# Substitutions in a minibinder against a TEP-1 beta-propeller domain protein

The target is a TEP-1 C-terminal beta-propeller domain-containing protein from Nostocales.

Target sequence: MALTPDGKTVIYHSYNTIKIWDLVTGTESFTLQGHSSLVEAIALTPDGKTLISASRDNTIKIWDLATRKEIATFTGESPINCCTVAPDGVTIVAGEESGRLHFLRLQGKVTDE

Starting binder sequence: MILLEINFPENVDYVEVKEIKKDKYLLTYIIDGVEKSVEVIVKKNKEVIVKTDGITFRLIPIQ

Predicted structure:
């Protein structure tokens, strides 16, 4: 579960989907679909614009919350069971069940207006 | 283990990097609605830079 920096939105995962809940209206806003197995972890960038998800489908997915689109996917060799965003707001760290770590950086797209 | 840095322009809608076997990666992207892909080999201790369609993929092996 993650909370946006403005405190108005909750993000959580439900099996293979990610749900975005609007706290102001008390309603579900939208759902992110793309994972084919259990979502194990989610992380939100400090600016609240980019979501990272790790799944037992062996993928790390990166989502643009404004467009509600998956903008990147990294596929590893085994289930991805954890993820976090570094304090720089751009470096993503994720761990495979095997113990392998992955470091990802996306540049250019995440600052587009 | 690899550090992946990607810089892409606005007309690229999606990027995927898949480890398809040891040291071999499939780089997939969608540009203007067209899917394209490139295979690369990234050996230990040597980074690989792929520049295509305004995208820069930088694959940095780390131990």
């Amino acid at each position: 579960m993650a909370l946006t920096p403005d405190g108005k939105t909750v993000i959580y995962h439900s099996y293979n989907t990610i749900k975005i809940w609007d706290l102001v209206t008390g309603t579900e806003s939208f759902t992110l679909q793309g994972h084919s197995s259990l979502v194990e972890a989610i992380a939100l960038t400090p600016d609240g614009k980019t979501l990272i998800s790790a799944s037992r489908d062996n993928t790390i997915k990166i989502w643009d919350l404004a467009t509600r689109k998956e903008i990147a996917t990294f596929t590893g060799e085994s289930p991805i069971n954890c993820c976090t965003v570094a304090p720089d707001g751009v470096t993503i760290v994720a761990g495979e069940e095997s113990g392998r770590l992955h470091f990802l950086r996306l540049q250019g797209k995440v600052t587009d207006e | 283990m690899i550090l992946l840095e990607i810089n892409f322009p606005e007309n690229v809608d999606y990027v995927e990097v898949k480890e398809i076997k040891k040291d071999k990666y499939l780089l997939t992207y969608i540009i203007d609605g067209v899917e394209k892909s490139v295979e690369v080999i990234v050996k230990k201790n040597k980074e690989v830079i792929v520049k295509t369609d305004g995208i820069t993929f930088r694959l940095i092996p780390i131990q």

None of these binders has been made or tested; all structures and binding effects are predictions.

## Trial 1: I6E, E10G and E19Y

With I6E, E10G and E19Y, the binder is predicted to bind worse than the starting design, which remains the baseline. The variant has no reliable pose. Burying a charge where binder Ile6 rests against target Leu106 could be costly, but this trial cannot separate the three substitutions.

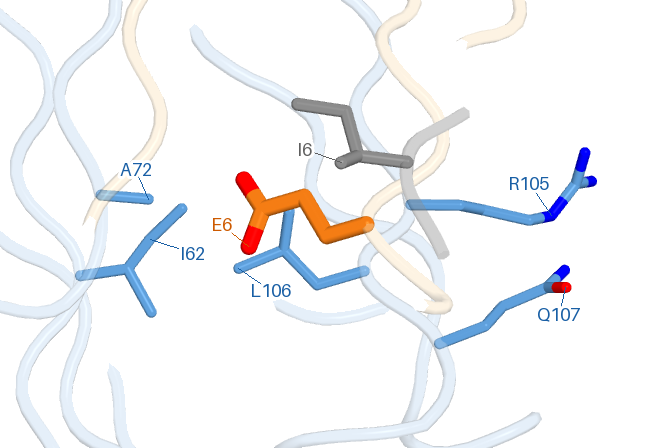
I6E overlaid on the baseline pose near target Arg105, Leu106 and Gln107, with the old side chain gray, the new one orange and target residues blue. Dashes in these pictures mark polar contacts in a single prediction; only those that persist from model to model count as bonds in the text.

## Trial 2: E19D

E19D is predicted to be affinity-neutral and is not retained. On the binder's second strand, Glu19 forms a salt bridge with target Arg100 but lies near target Glu77 and Glu96. The shorter Asp19 keeps the backbone hydrogen bonding to target Thr75 and gives up both the bridge and the proximity to Glu96. Lost attraction and lost repulsion may cancel.

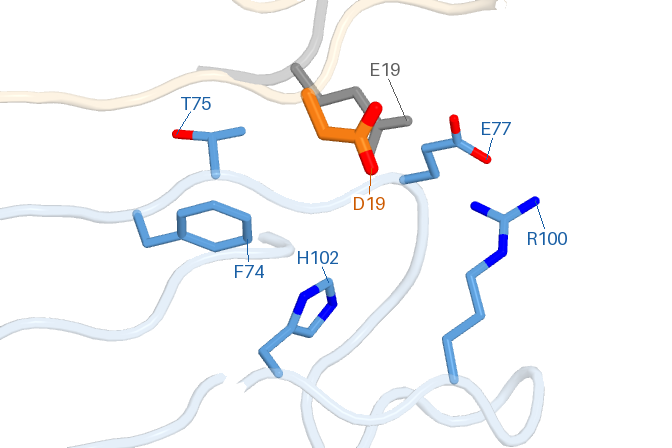
E19D with target Thr75, Glu77 and Arg100.

## Trial 3: I6Q and F8I

I6Q and F8I render the modelled binder less sticky toward the target, so the baseline stands. Binder Ile6 and Phe8 belong to the first strand, and both pair with the backbone of target Gln107. The variant's placement is uncertain. A polar residue again faces target Leu106, though the loss of the Phe8 ring may also matter.

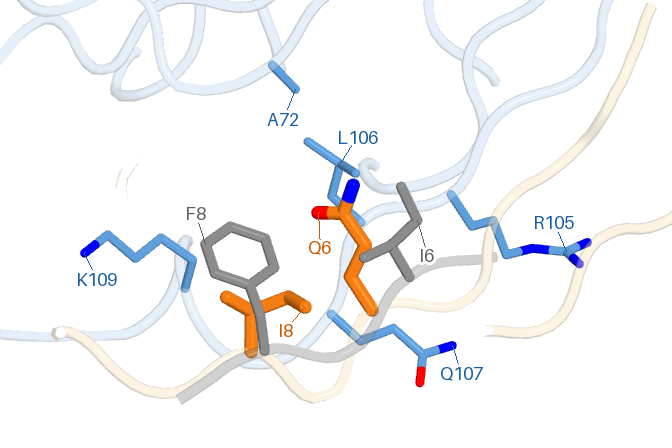
I6Q and F8I overlaid on the baseline pose near target Leu106, Gln107 and Lys109.

## Trial 4: E5G and N7Y

The E5G and N7Y variant is expected to bind less tightly than the baseline and is set aside. Binder Glu5 makes a salt bridge with target Arg105, while binder Asn7 lies against target Gln107. No dependable pose emerges. Glycine removes the charge and favors strands poorly, a plausible cause that cannot be separated from the added tyrosine.

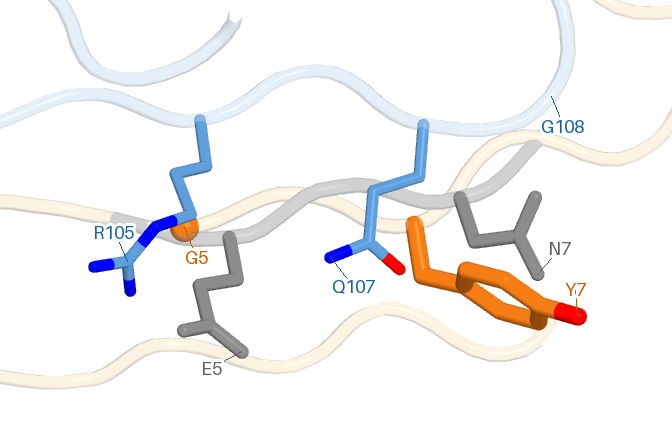
E5G and N7Y overlaid on the baseline pose near target Arg105 and Gln107.

## Trial 5: E19Y

With E19Y alone, predicted binding ends up far better, and the variant becomes the baseline. Binder Tyr19 keeps the backbone link to target Thr75 and lies against the target's Gly76–Glu77 loop. Elsewhere, binder Ile2 gains backbone hydrogen bonding to target Phe103.

Replacing the repulsion from Glu77 with a broad, neutral surface apparently outweighs the lost Arg100 salt bridge. The setback in trial 1 therefore probably involves I6E, E10G or both.

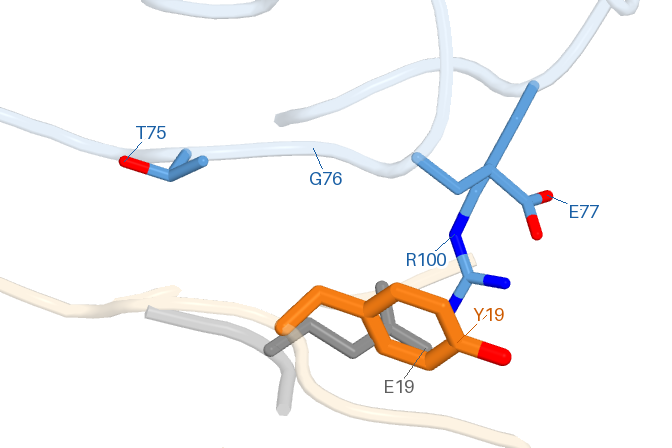
E19Y with target Thr75, Gly76, Glu77 and Arg100.

## Trial 6: K18L

K18L is computed to be affinity-reducing, and the binder keeps Lys18. Lysine and leucine both touch target Thr75, so the contacts do not explain the difference.

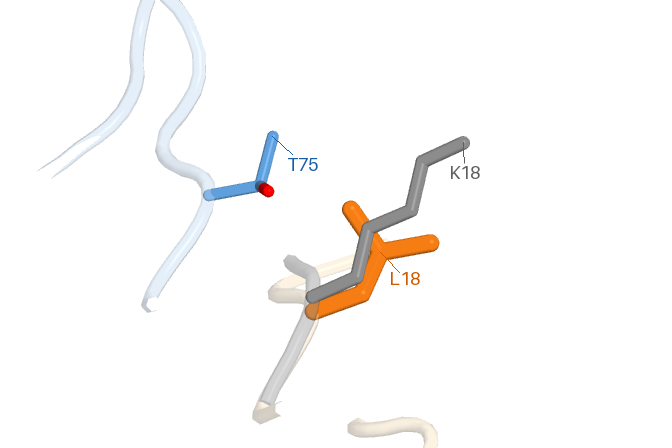
K18L beside target Thr75.

## Trial 7: L3V, L4Q and F8R

L3V, L4Q and F8R make the binder far less sticky in the prediction, and none is kept. In the baseline, binder Leu3 touches target Phe103, and binder Leu4 rests on target Leu104 while pairing with the backbone of Phe103 and Arg105. The variant cannot be placed reliably. A polar glutamine at this hydrophobic contact is one suspect among the three.

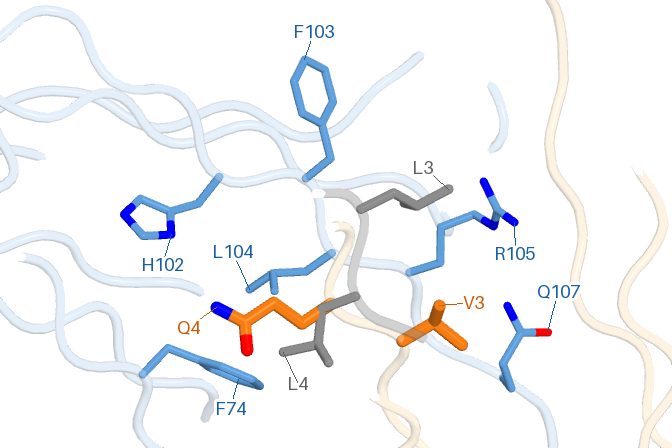
L3V and L4Q with target Phe74, Phe103, Leu104 and Arg105.

## Trial 8: Y25D

Taken alone, Y25D is expected to bind far less tightly than the baseline, which stays. Binder Tyr25, on the third strand, has no persistent contact with the target, yet the variant lacks a trustworthy pose. The effect may be indirect: aspartate is a poor strand former and could unsettle the binder's fold.

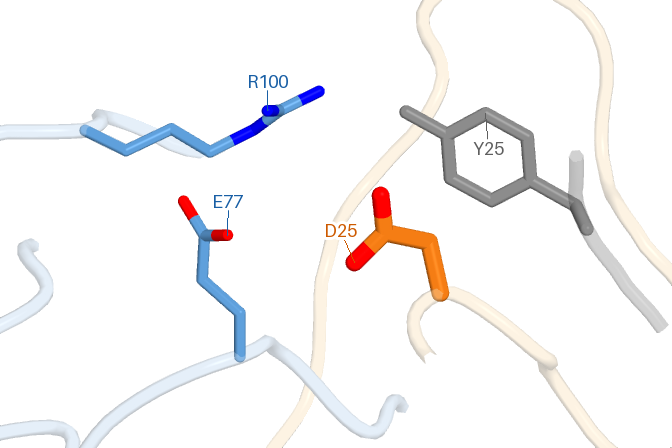
Y25D overlaid on the baseline pose, with target Glu77 and Arg100.

## Trial 9: L4Q and E5D

As for L4Q with E5D, predicted binding ends up far worse, and the baseline is unchanged. The pair makes the binder's contact with target Leu104 polar and shortens the acid that reaches target Arg105. With no secure pose to inspect, either substitution could be responsible.

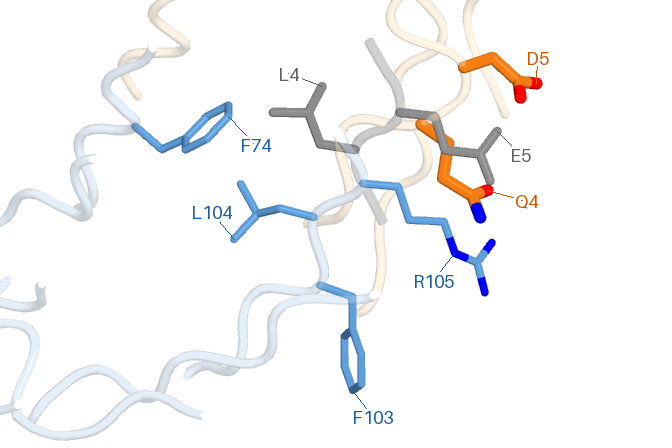
L4Q and E5D overlaid on the baseline pose near target Phe74, Leu104 and Arg105.

## Trial 10: V15I, Y19R and L26I

The combination of V15I, Y19R and L26I is predicted to be affinity-neutral and is not adopted. Binder Arg19 forms a salt bridge with target Glu77 but approaches the like charge of target Arg100, reversing the dilemma of Glu19. Binder Ile15 keeps its backbone pairing but loses valine's contact with target Ala72, and position 26 stays clear of the target.

Binder Phe8 gains contact with target Ile71, while binder Ile2 loses its backbone link to target Phe103. These gains and losses may offset one another.

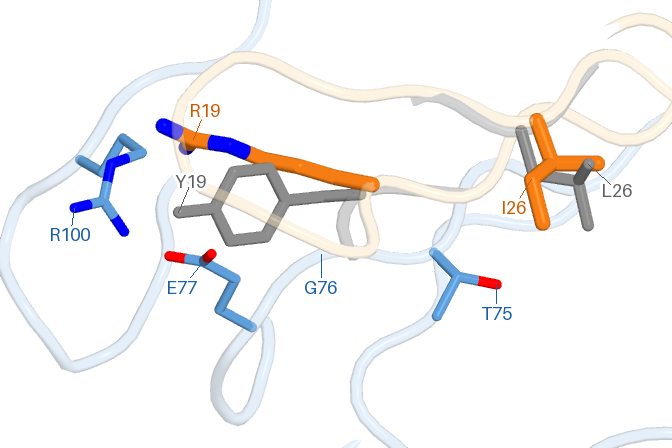
Y19R and L26I, with target Thr75, Gly76, Glu77 and Arg100.

## Trial 11: I2F, L4M and F8H

I2F, L4M and F8H leave the modelled binder far less sticky, and all are discarded. Each alters a first-strand residue that pairs with the target's backbone, between Phe103 and Gln107. The variant's pose is unresolved. The new shapes may disturb strand pairing, but no single cause can be assigned.

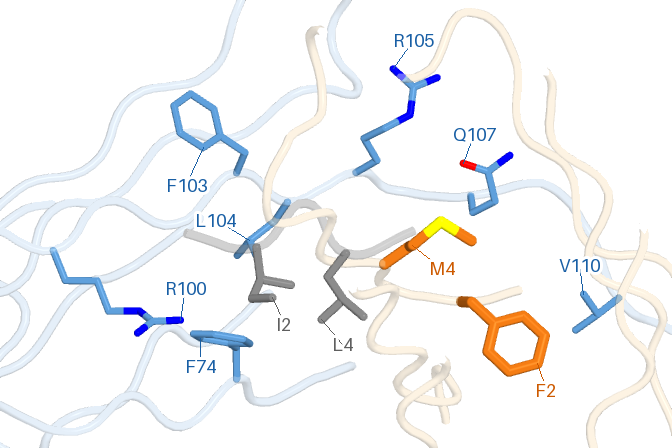
I2F and L4M with target Phe74, Phe103, Leu104 and Arg105.

## Trial 12: I2T and L3F

Taken together, I2T and L3F are expected to bind more tightly, and both enter the baseline. Where binder Ile2 pairs only with target Phe103, Thr2 extends the backbone pairing to Leu101 and also touches and hydrogen bonds to His102. Binder Phe3 merely grazes target Phe103, against which Leu3 rested. Binder Glu5 gains a hydrogen bond to target Gln107, although binder Lys44 now approaches the like charge of target Arg100.

Threonine favors strands and offers a hydroxyl, which seems to suit this site, but its contribution is not isolated.

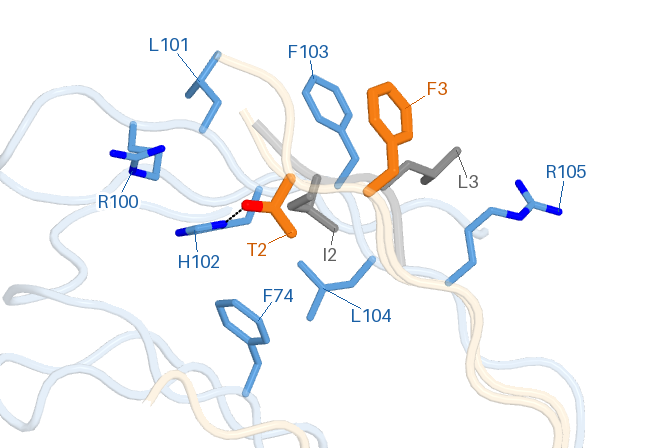
I2T and L3F with target Leu101, His102 and Phe103.

## Trial 13: E5S

With E5S, the binder is predicted to bind far worse, so Glu5 stays. This binder glutamate lies along target Arg105, forms a salt bridge with it and hydrogen bonds to target Gln107. Serine has neither the charge nor the reach, and the variant finds no convincing pose. As a lone substitution, it offers direct evidence that the side chain here matters.

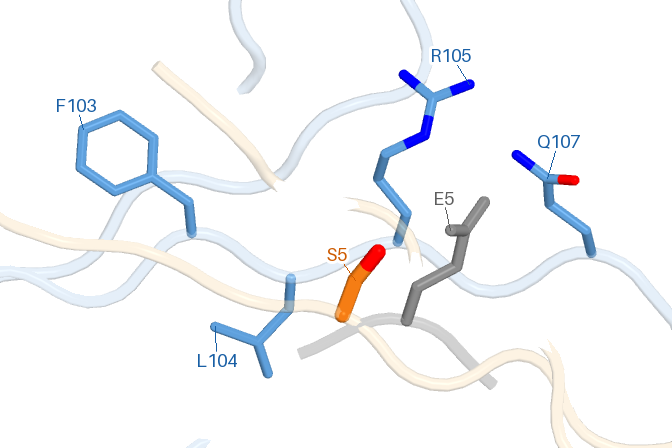
E5S overlaid on the baseline pose near target Arg105 and Gln107.

## Trial 14: T2M and E5Y

T2M with E5Y is computed to be strongly affinity-reducing, and the baseline holds. The binder loses both the hydroxyl beside target His102 and the acid beside target Arg105, and its placement becomes uncertain. Given trial 13, losing Glu5 could suffice, so little can be concluded about methionine.

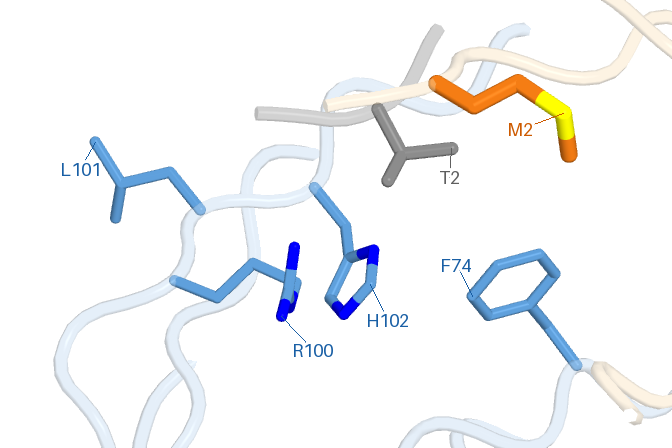
T2M with target Arg100, Leu101 and His102.

## Trial 15: D13W

D13W renders the binder far less sticky by prediction and is dropped. Binder Asp13, on the second strand, only brushes target Glu70, Ile71 and Lys109, which hardly explains so large a loss. The variant has no settled pose; tryptophan may crowd this edge or disturb the binder's own conformation.

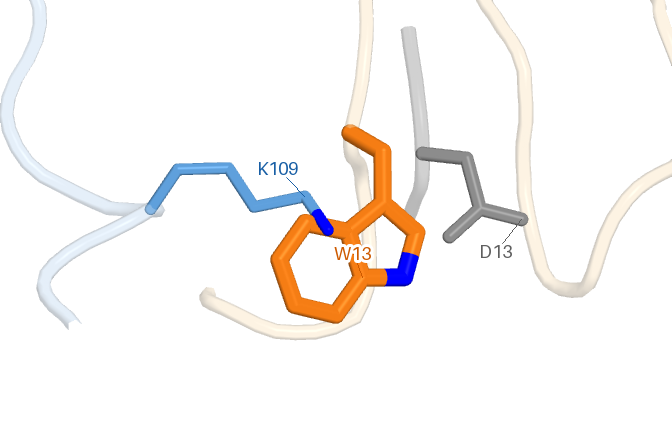
D13W overlaid on the baseline pose near target Lys109.

## Trial 16: Y14Q, K18E and Y19T

The Y14Q, K18E and Y19T variant is expected to bind far less tightly, leaving the baseline in place. Binder Tyr14 spans target Glu70 through Thr73 and hydrogen bonds to both of those residues, while binder Lys18 and Tyr19 cover target Thr75 through Glu77. No reliable pose remains. Removing both rings and reversing a charge probably weakens the second strand's hold, in unknown shares.

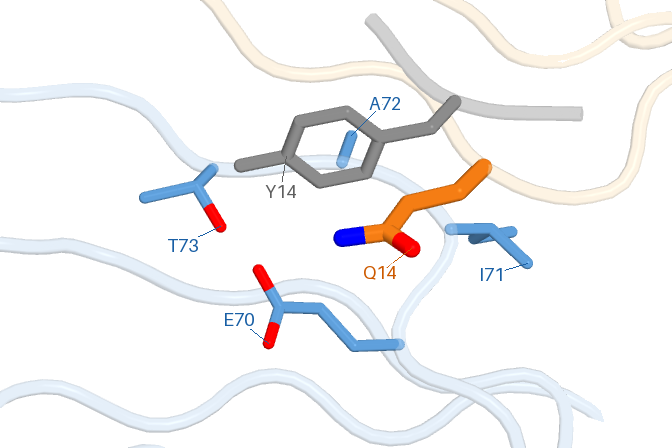
Y14Q with target Glu70, Ile71, Ala72 and Thr73.

## Trial 17: F8R, V15I and P61V

With F8R, V15I and P61V, predicted binding ends up better, and all three join the baseline. Binder Phe8 lies against target Gly108 and Lys109. Arg8 instead rests on target Leu106, pairs with the backbone of Gln107 and Lys109, and hydrogen bonds to the Gln107 backbone through its side chain. Binder Ile15 again gives up target Ala72, and binder Val61 only skims target Arg100. Binder Asn7 loses contact with target Gln107, and binder Tyr14 no longer rests on target Thr73, though their hydrogen bond persists.

Arginine's long, hydrogen-bonding side chain is the likeliest contributor, but it is not isolated. Its presence in trial 7 suggests that its value depends on the rest of the strand.

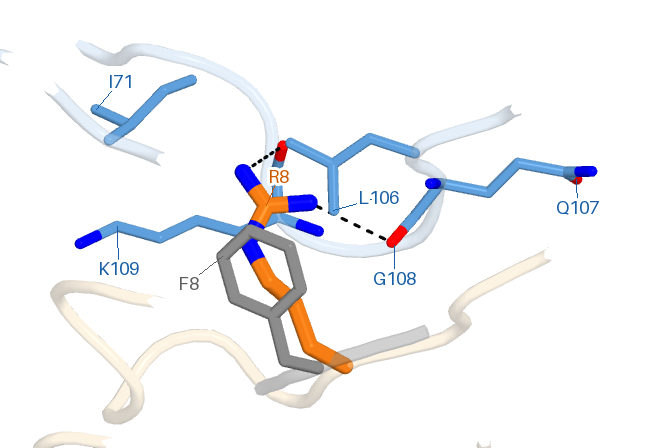
F8R with target Leu106, Gln107, Gly108 and Lys109.

## Trial 18: L4V, E5D and R8Y

L4V, E5D and R8Y together are predicted to be strongly affinity-reducing and are not kept. Binder Val4 preserves leucine's contacts with target Phe74 and Leu104. Binder Asp5 still touches target Arg105 and hydrogen bonds to Gln107, but the salt bridge is gone. Binder Tyr8 turns toward target Ile71, hydrogen bonding to its backbone, and gives up Leu106 and the backbone pairing with Lys109.

Binder Thr2 also loses target His102, and binder Ile6 loses target Leu106. New contacts, including a hydrogen bond from binder Glu16 to target Thr75, apparently cannot compensate for the loosened first strand.

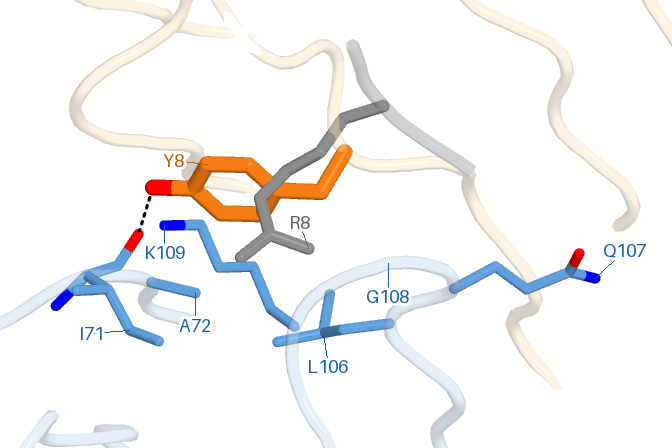
R8Y with target Ile71, Leu106, Gln107 and Lys109.

## The final design

The best design comes from trial 17 and carries I2T, L3F, F8R, V15I, E19Y and P61V. Its modelled interface is confident, and it is predicted to bind far better than the starting design.

Final binder sequence: MTFLEINRPENVDYIEVKYIKKDKYLLTYIIDGVEKSVEVIVKKNKEVIVKTDGITFRLIVIQ

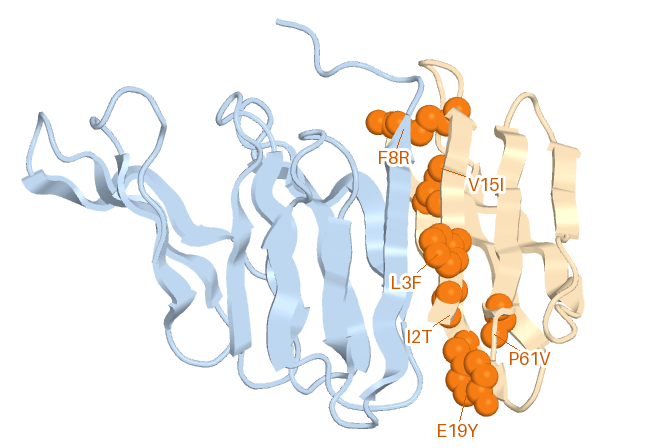
The final complex, with the target pale blue, the binder pale orange and side chains that differ from the start as orange spheres.

## What the target wants from a binder

The predictions favor two binder strands paired with the target's backbone, one along Leu101 to Lys109 and the other along Ile71 to Thr75.

On the first strand, they favor hydrophobic Leu4 and Ile6 against target Phe74, Leu104 and Leu106, and a glutamate at position 5, long enough to bridge to target Arg105. Every variant lacking that glutamate fares worse. Thr2 beside target His102 and Arg8 beside target Gln107 add hydrogen bonds at the ends, although each is supported only in combination.

On the second strand, they favor Tyr14 across target Glu70 to Ala72, Val17 against target Phe74, and lysine over leucine at position 18. Tyr19 on the target's Gly76–Glu77 loop gives the clearest single gain. Arginine there appears tolerable, whereas acidic residues are less favorable.

The predictions argue against shortening or neutralizing Glu5 and, less directly, against polar residues at binder positions 4 and 6. They also disfavor tryptophan at 13 and aspartate at 25: a binder residue with little or no target contact is not necessarily free to change.